Q: One leucine on the target lies where the binder's first and second helices come together against it. The target is a Clp protease N-terminal domain-containing protein from Nocardia, and its partner is a 68-residue minibinder.

Target: MWDRIAKSTRLGAVLDAALREAAQQGAGRVGTDHLLLGLLNEPGSVPARALAVTTGQARTALDLLDHTALAALGLDLDLHAIPAPSLRPGRMPLSRNGVTSNAWTALRRAVDATGIKTRHQAPNHLLRALLSLQPPDPANQLLTQLGIDPATTLERLTELENRYPSGQLPADAGT

Starting binder: SDPLRDIVRKQIEEKIAELEKELAETGLGAIKRRAEIEQTLFRLRTLKVAIEDWTPALLRRKVEAVLN

A model of the two together, with the target as the first chain:
């Protein structure tokens, strides 16, 4: 699978962006929420236009989900009294151990749906896989927080895919 | 192991149990209160899954943000 991802330059770029998002957040693995952020890294791409939100909006929504849930606990802790374990940077999250089970499955479905003639559409198939995920999956929670309806987004994705088979909109097409 | 993660996991589980009991005791006509409890349960169940994938540094940063 990783060889086929490396040969698909568009899916490789999405995964590289997802890795950067996971690393910036200090996540231990690349999750389905980071894959969504990776799809938004190319704002002129078909998946990004189908989602119709910015990377900034998606990051804010992810932070709000976590903050609101943690706040509901009413924690009363002294963090200085709780030891922090050592952290080892420099992990390679592109291995199977570097992605969550659902992220692995979504990537596999995208690769398996991508033919030789349609390699530039691999990110579209990744978005289809992510839109099918159910609660409590992180991608589904992020989409819900953003107000993104999976069924409506899937219809828009199909329309854009048919109209823009290259997987990219012309620079002035969205203005 | 991460002691903060163990504490937060326990707090999540206890809060879920508390809210499930409150929901069972809340009358069906208390529509707004029931919806508030259900929304909080949904968020906590999502958080319970999410914390297992966070690094210790990420968990600590996110906890610090709600204590302040």
């Amino acid at each position: 699978m990783w060889d086929r991802i490396a040969k698909s330059t568009r899916l490789g770029a999405v995964l590289d962006a997802a890795l950067r998002e996971a690393a910036q957040q200090g996540a231990g693995r690349v999750g389905t929420d980071h894959l969504l952020l990776g799809l938004l890294n190319e704002p002129g791409s078909v998946p990004a236009r189908a989602l119709a939100v910015t990377t900034g909006q998606a990051r804010t929504a992810l932070d709000l989900l976590d903050h609101t849930a943690l706040a509901a606990l009413g924690l009363d802790l002294d963090l200085h009294a709780i030891p922090a374990p050592s952290l080892r940077p420099g992990r390679m999250p592109l291995s199977r151990n570097g992605v969550t089970s659902n992220a692995w499955t979504a990537l596999r479905r995208a690769v398996d749906a991508t033919g030789i003639k349609t390699r530039h559409q691999a990110p579209n198939h990744l978005l289809r896989a992510l839109l099918s995920l159910q609660p409590p999956d992180p991608a589904n929670q992020l989409l819900t927080q953003l107000g993104i309806d999976p069924a409506t987004t899937l219809e828009r994705l199909t329309e854009l895919e048919n109209r823009y088979p290259s997987g990219q909109l012309p620079a002035d097409a969205g203005t | 192991s991460d002691p903060l993660r163990d504490i937060v996991r326990k707090q999540i589980e206890e809060k879920i149990a508390e809210l499930e009991k409150e929901l069972a005791e809340t009358g069906l006509g208390a529509i707004k209160r029931r919806a508030e409890i259900e929304q909080t349960l949904f968020r906590l169940r999502t958080l319970k899954v999410a914390i297992e994938d966070w690094t210790p540094a990420l968990l600590r940063r996110k906890v610090e943000a709600v204590l302040n």

How do they meet?

A: That leucine, L73, belongs to a nonpolar stretch of the target that includes L70, L75, L79 and I82. All three binder helices touch this stretch, and helices 2 and 3 also reach polar residues nearby. The complexes are computed models, and every binding outcome is a prediction drawn from them.

Q: What does Q to L at binder position 11 do?

A: Predicted affinity stays about level. In helix 1, Q11 rests against target L75, whereas leucine only grazes L73 and L75. The start remains the running best.

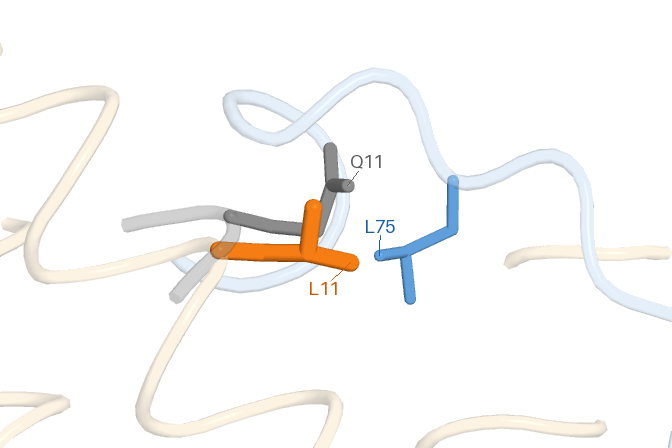
Q to L at position 11 beside target L75, with the old side chain gray, the new one orange and target residues blue. Only one of the repeated predictions is pictured each time, with dashes for its possible hydrogen bonds; a bond that most other predictions lack is treated as absent in the text.

Q: And P to Y at position 3 with V to M at position 63?

A: The prediction hardly moves, so neither is kept. Y3 in helix 1 settles against target I82, which proline only brushes. M63 in helix 3 adds target L70 and L79 to valine's contact with L75. The extra contact brings no evident benefit.

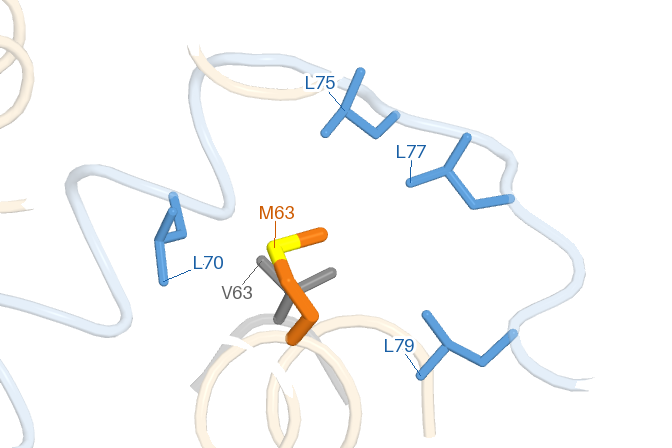
V to M at position 63, with target L70, L75, L77 and L79.

Q: What about L to Y at position 4 with R to K at position 60?

A: This design comes out behind in the prediction. Y4 keeps leucine's contacts with target L79 and I82. In helix 3, R60 hydrogen-bonds to the target backbone at L79, I82 and P83, while lysine merely lies against P85. Losing arginine's branched set of hydrogen-bond donors is a plausible cause, though the changes are not separated.

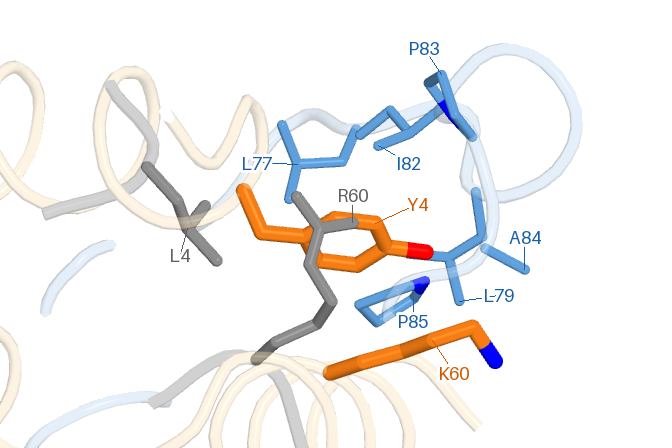
R to K at position 60 and L to Y at position 4, with target L79, I82, P83 and P85.

Q: How does L to Q at position 67 fare?

A: It roughly ties in the prediction and is set aside. Near the end of helix 3, glutamine keeps target L75, gives up L79 and hydrogen-bonds to the backbone of D76 and L77, perhaps an even trade.

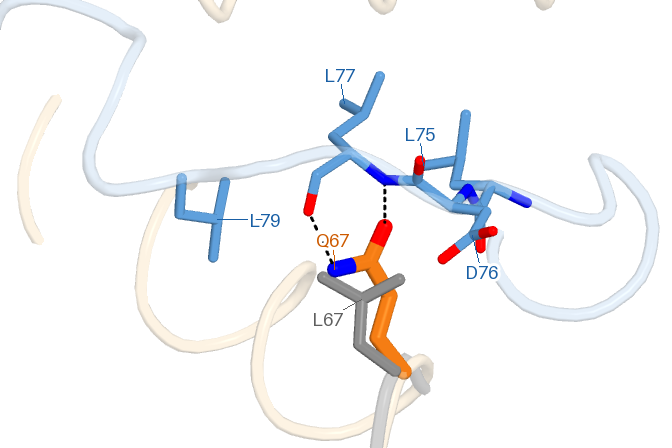
L to Q at position 67, with target L75, D76, L77 and L79.

Q: And V to L at position 49?

A: Expected affinity is much the same. The longer side chain in helix 2 sits against target P136, which valine scarcely reaches, but valine stays.

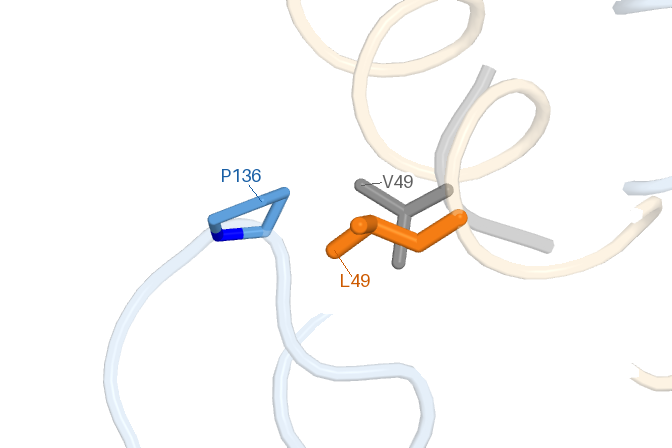
V to L at position 49, beside target P136.

Q: What about F to A at position 42 together with L to Q at position 67?

A: The modelled interaction gets stronger, and both changes enter the running best. In helix 2, F42 leans on target P135 and Q141, while alanine only skims Q141. Q67 again bonds to the target backbone at D76 and L77. Since Q67 alone makes little difference, removing the ring appears to help, alone or in combination. The contacts do not show why.

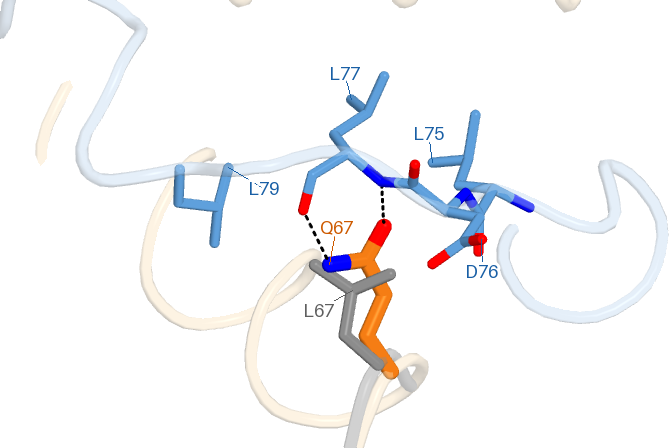
L to Q at position 67, with target L75, D76, L77 and L79.

Q: What comes of Q to I at position 11?

A: The prediction is level with the running best, so glutamine remains. Isoleucine touches target L73 as well as L75, but like leucine it offers no apparent advantage.

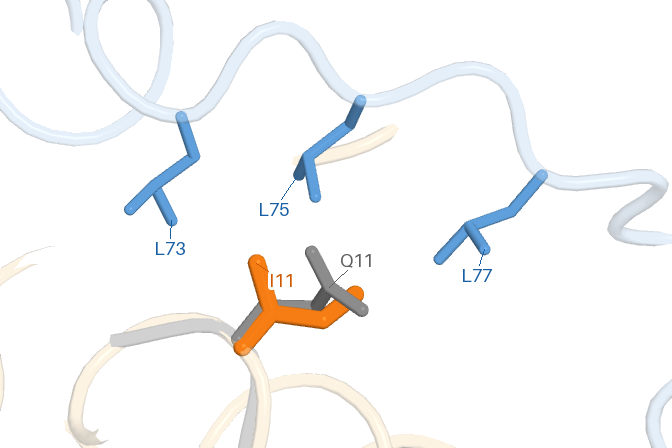
Q to I at position 11, with target L73, L75 and L77.

Q: And Q to I at position 67?

A: Modelled strength holds steady, and Q67 is retained. Isoleucine gives up the bonds to the target backbone and lies against L75 and L79. This position seems to accept either polar bonding or nonpolar contact.

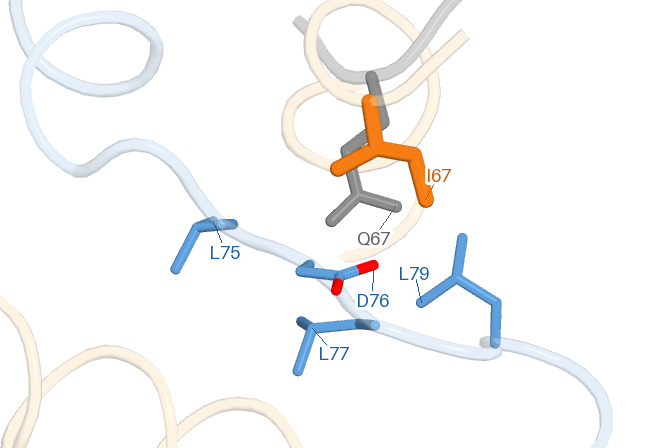
Q to I at position 67, among target L75, D76, L77 and L79.

Q: What does V to G at position 8 do?

A: It is expected to reduce affinity. V8 only brushes target L70, L73 and L75, but glycine makes no lasting contact, and binder I7 loses target I82. Glycine's flexibility may unsettle helix 1.

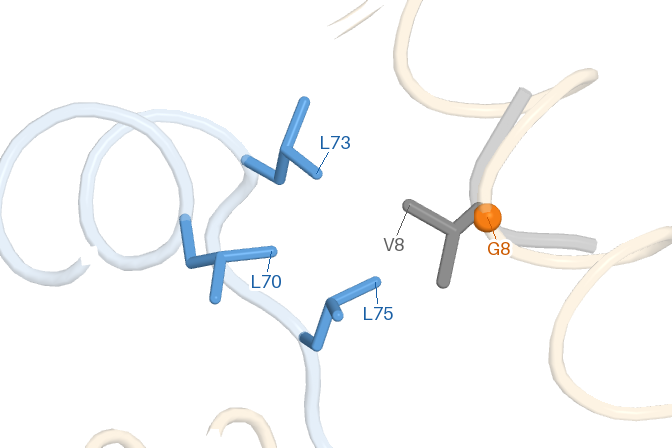
V to G at position 8, with target L70, L73 and L75.

Q: And T to G at position 55?

A: The modelled interaction gets weaker. In the loop between helices 2 and 3, T55 touches target G26 and hydrogen-bonds to its backbone. Glycine makes only glancing contact with G26, A27 and G28, so the loop probably loses an anchor.

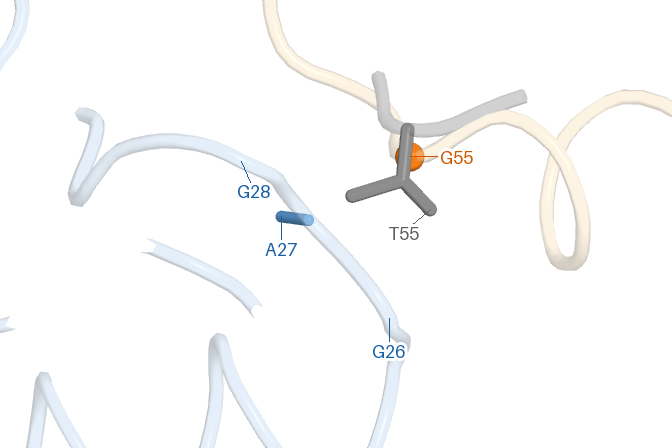
T to G at position 55, with target G26, A27 and G28.

Q: How does R to Y at position 43 fare?

A: It comes out ahead in the prediction and joins the running best. In helix 2, arginine touches target T68. Tyrosine covers L65, T68 and A69 and hydrogen-bonds to Q145. Its ring likely suits this largely nonpolar helical surface, while its hydroxyl can serve the polar edge.

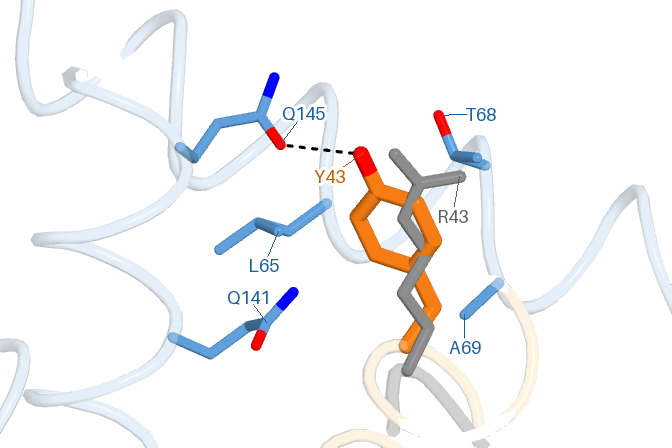
R to Y at position 43, with target L65, T68, A69 and Q145.

Q: What about R to N at position 61?

A: Predicted affinity barely shifts, and arginine stays. Asparagine lacks R61's hydrogen bond from helix 3 to the backbone of target Q25 and finds no stable replacement, suggesting that bond contributes little.

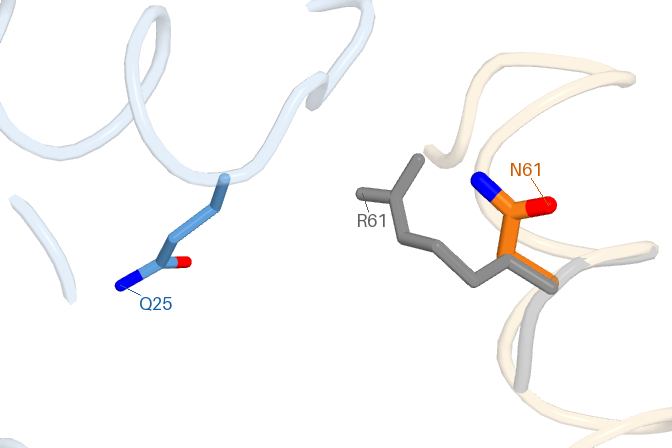
R to N at position 61, beside target Q25.

Q: And I to W at position 12 with R to V at position 60?

A: This design falls far behind in the prediction. W12 in helix 1 touches target L73, as isoleucine does. V60 hardly reaches target L79 and loses arginine's backbone bonds to L79, I82 and P83. Both designs replacing R60 suffer, which points to those bonds, although the bulky tryptophan could share the blame.

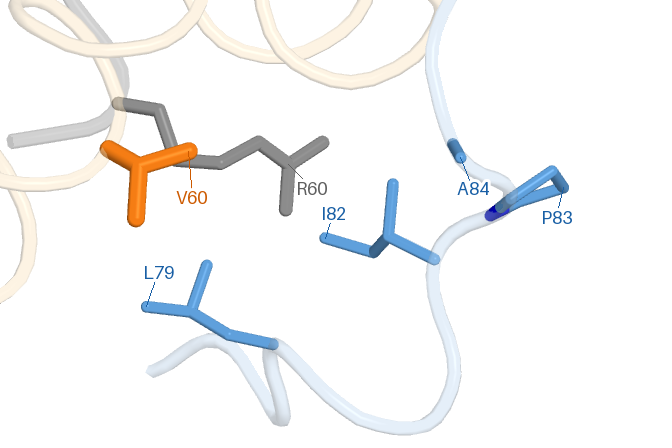
R to V at position 60, with target L79, I82, P83 and A84.

Q: What does A to K at position 50 do?

A: It is expected to enhance affinity and is carried forward. Alanine in helix 2 has no consistent target contact. Lysine lies against target P138 and forms salt bridges with D33 and D66, apparently supplying both the reach and the positive charge for this acidic patch.

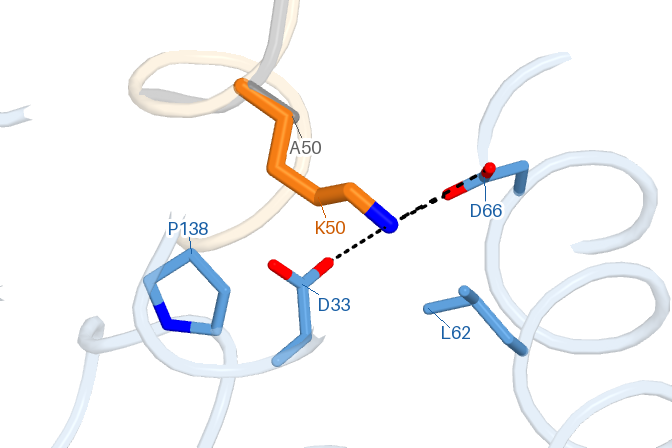
A to K at position 50, with target D33, L62, D66 and P138.

Q: And D to M at position 53?

A: The modelled interaction is about as strong, so aspartate remains. At the end of helix 2, methionine loses the salt bridge to target R29 but still touches R29 and T100. The backbone-to-backbone hydrogen bond with target G28 survives and may matter more than the charge.

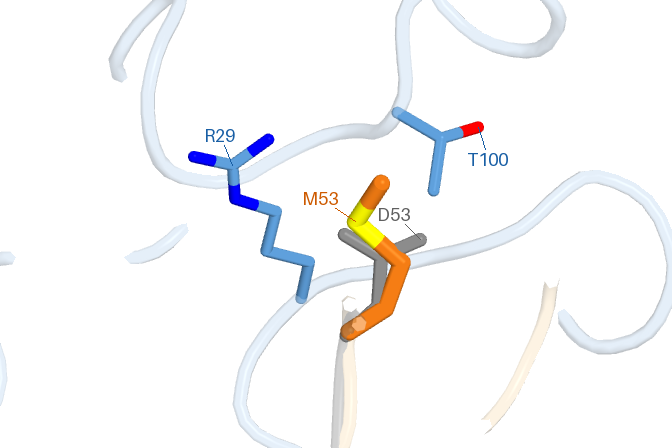
D to M at position 53, with target R29 and T100.

Q: What about L to T at position 58 with V to R at position 63?

A: Together they weaken the modelled interaction. In helix 3, L58 covers target Q25, G26 and A27, while threonine holds only G26, bonding to its backbone. R63 keeps target L75 and bonds to the backbone of G74, but loses L79. Binder D2, L4 and I7 also lose contacts. A charge among leucines may be disruptive, though neither change is isolated.

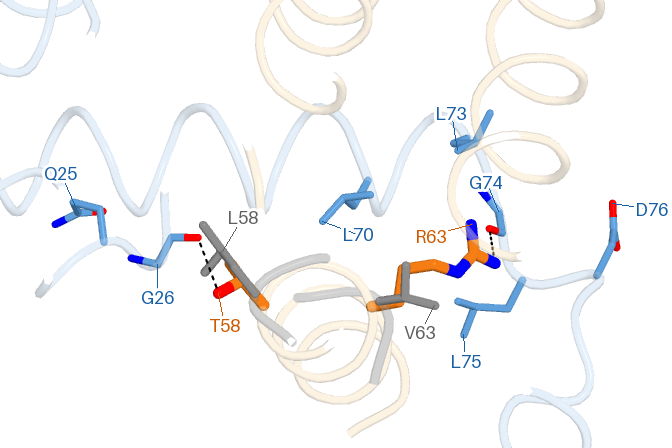
V to R at position 63 and L to T at position 58, with target Q25, G26, G74 and L75.

Q: And T to Y at position 46?

A: The prediction is essentially unchanged, and threonine stays. In helix 2, tyrosine keeps target P138 and Q141, adds L65 and A69, and hydrogen-bonds to D66 instead of the P136 backbone. Binder Y43 loses its bond to target Q145 and binder D53 loses some contact, possibly offsetting the gains.

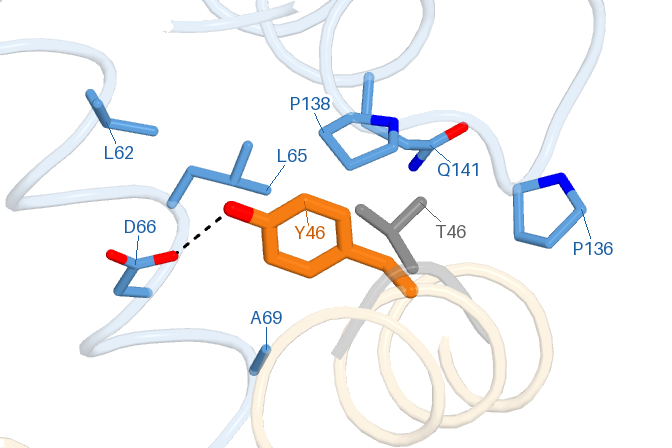
T to Y at position 46, with target L65, D66, A69, P136, P138 and Q141.

Q: Which design leads overall?

A: The one carrying A42, Y43, K50 and Q67. It comes out far ahead of the start in the prediction, with a confidently modelled interface.

Its sequence: SDPLRDIVRKQIEEKIAELEKELAETGLGAIKRRAEIEQTLAYLRTLKVKIEDWTPALLRRKVEAVQN

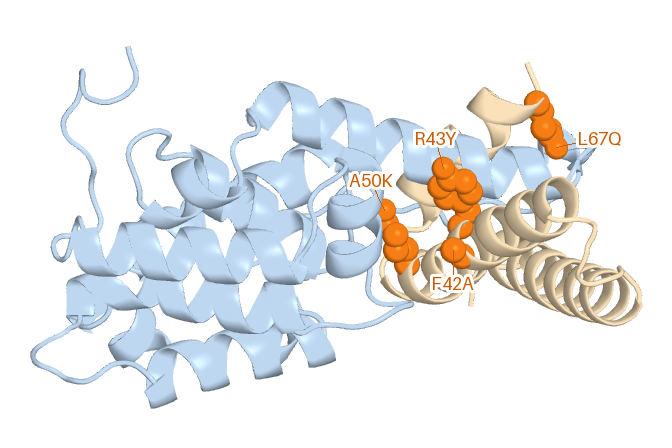
The final complex, with the target pale blue, the binder pale orange and side chains that differ from the start as orange spheres.

Q: What does this target want from a binder?

A: On helix 2, the predictions favor tyrosine at 43 against target L65, T68 and A69, and a long positive side chain at 50 for target D33 and D66. They also favor alanine at 42, at least alongside Q67.

Elsewhere they support keeping T55 and probably R60, both bonded to the target's backbone, along with V8 in helix 1. Nonpolar residues at 58 and 63 appear preferable, judged as a pair. Binder positions 11, 46, 49, 53, 61 and 67 tolerate the alternatives tried.

The predictions argue against glycine at 8 or 55 and, less certainly, against replacing R60 or putting a charge at 63. Added contact alone often leaves predicted affinity where it is.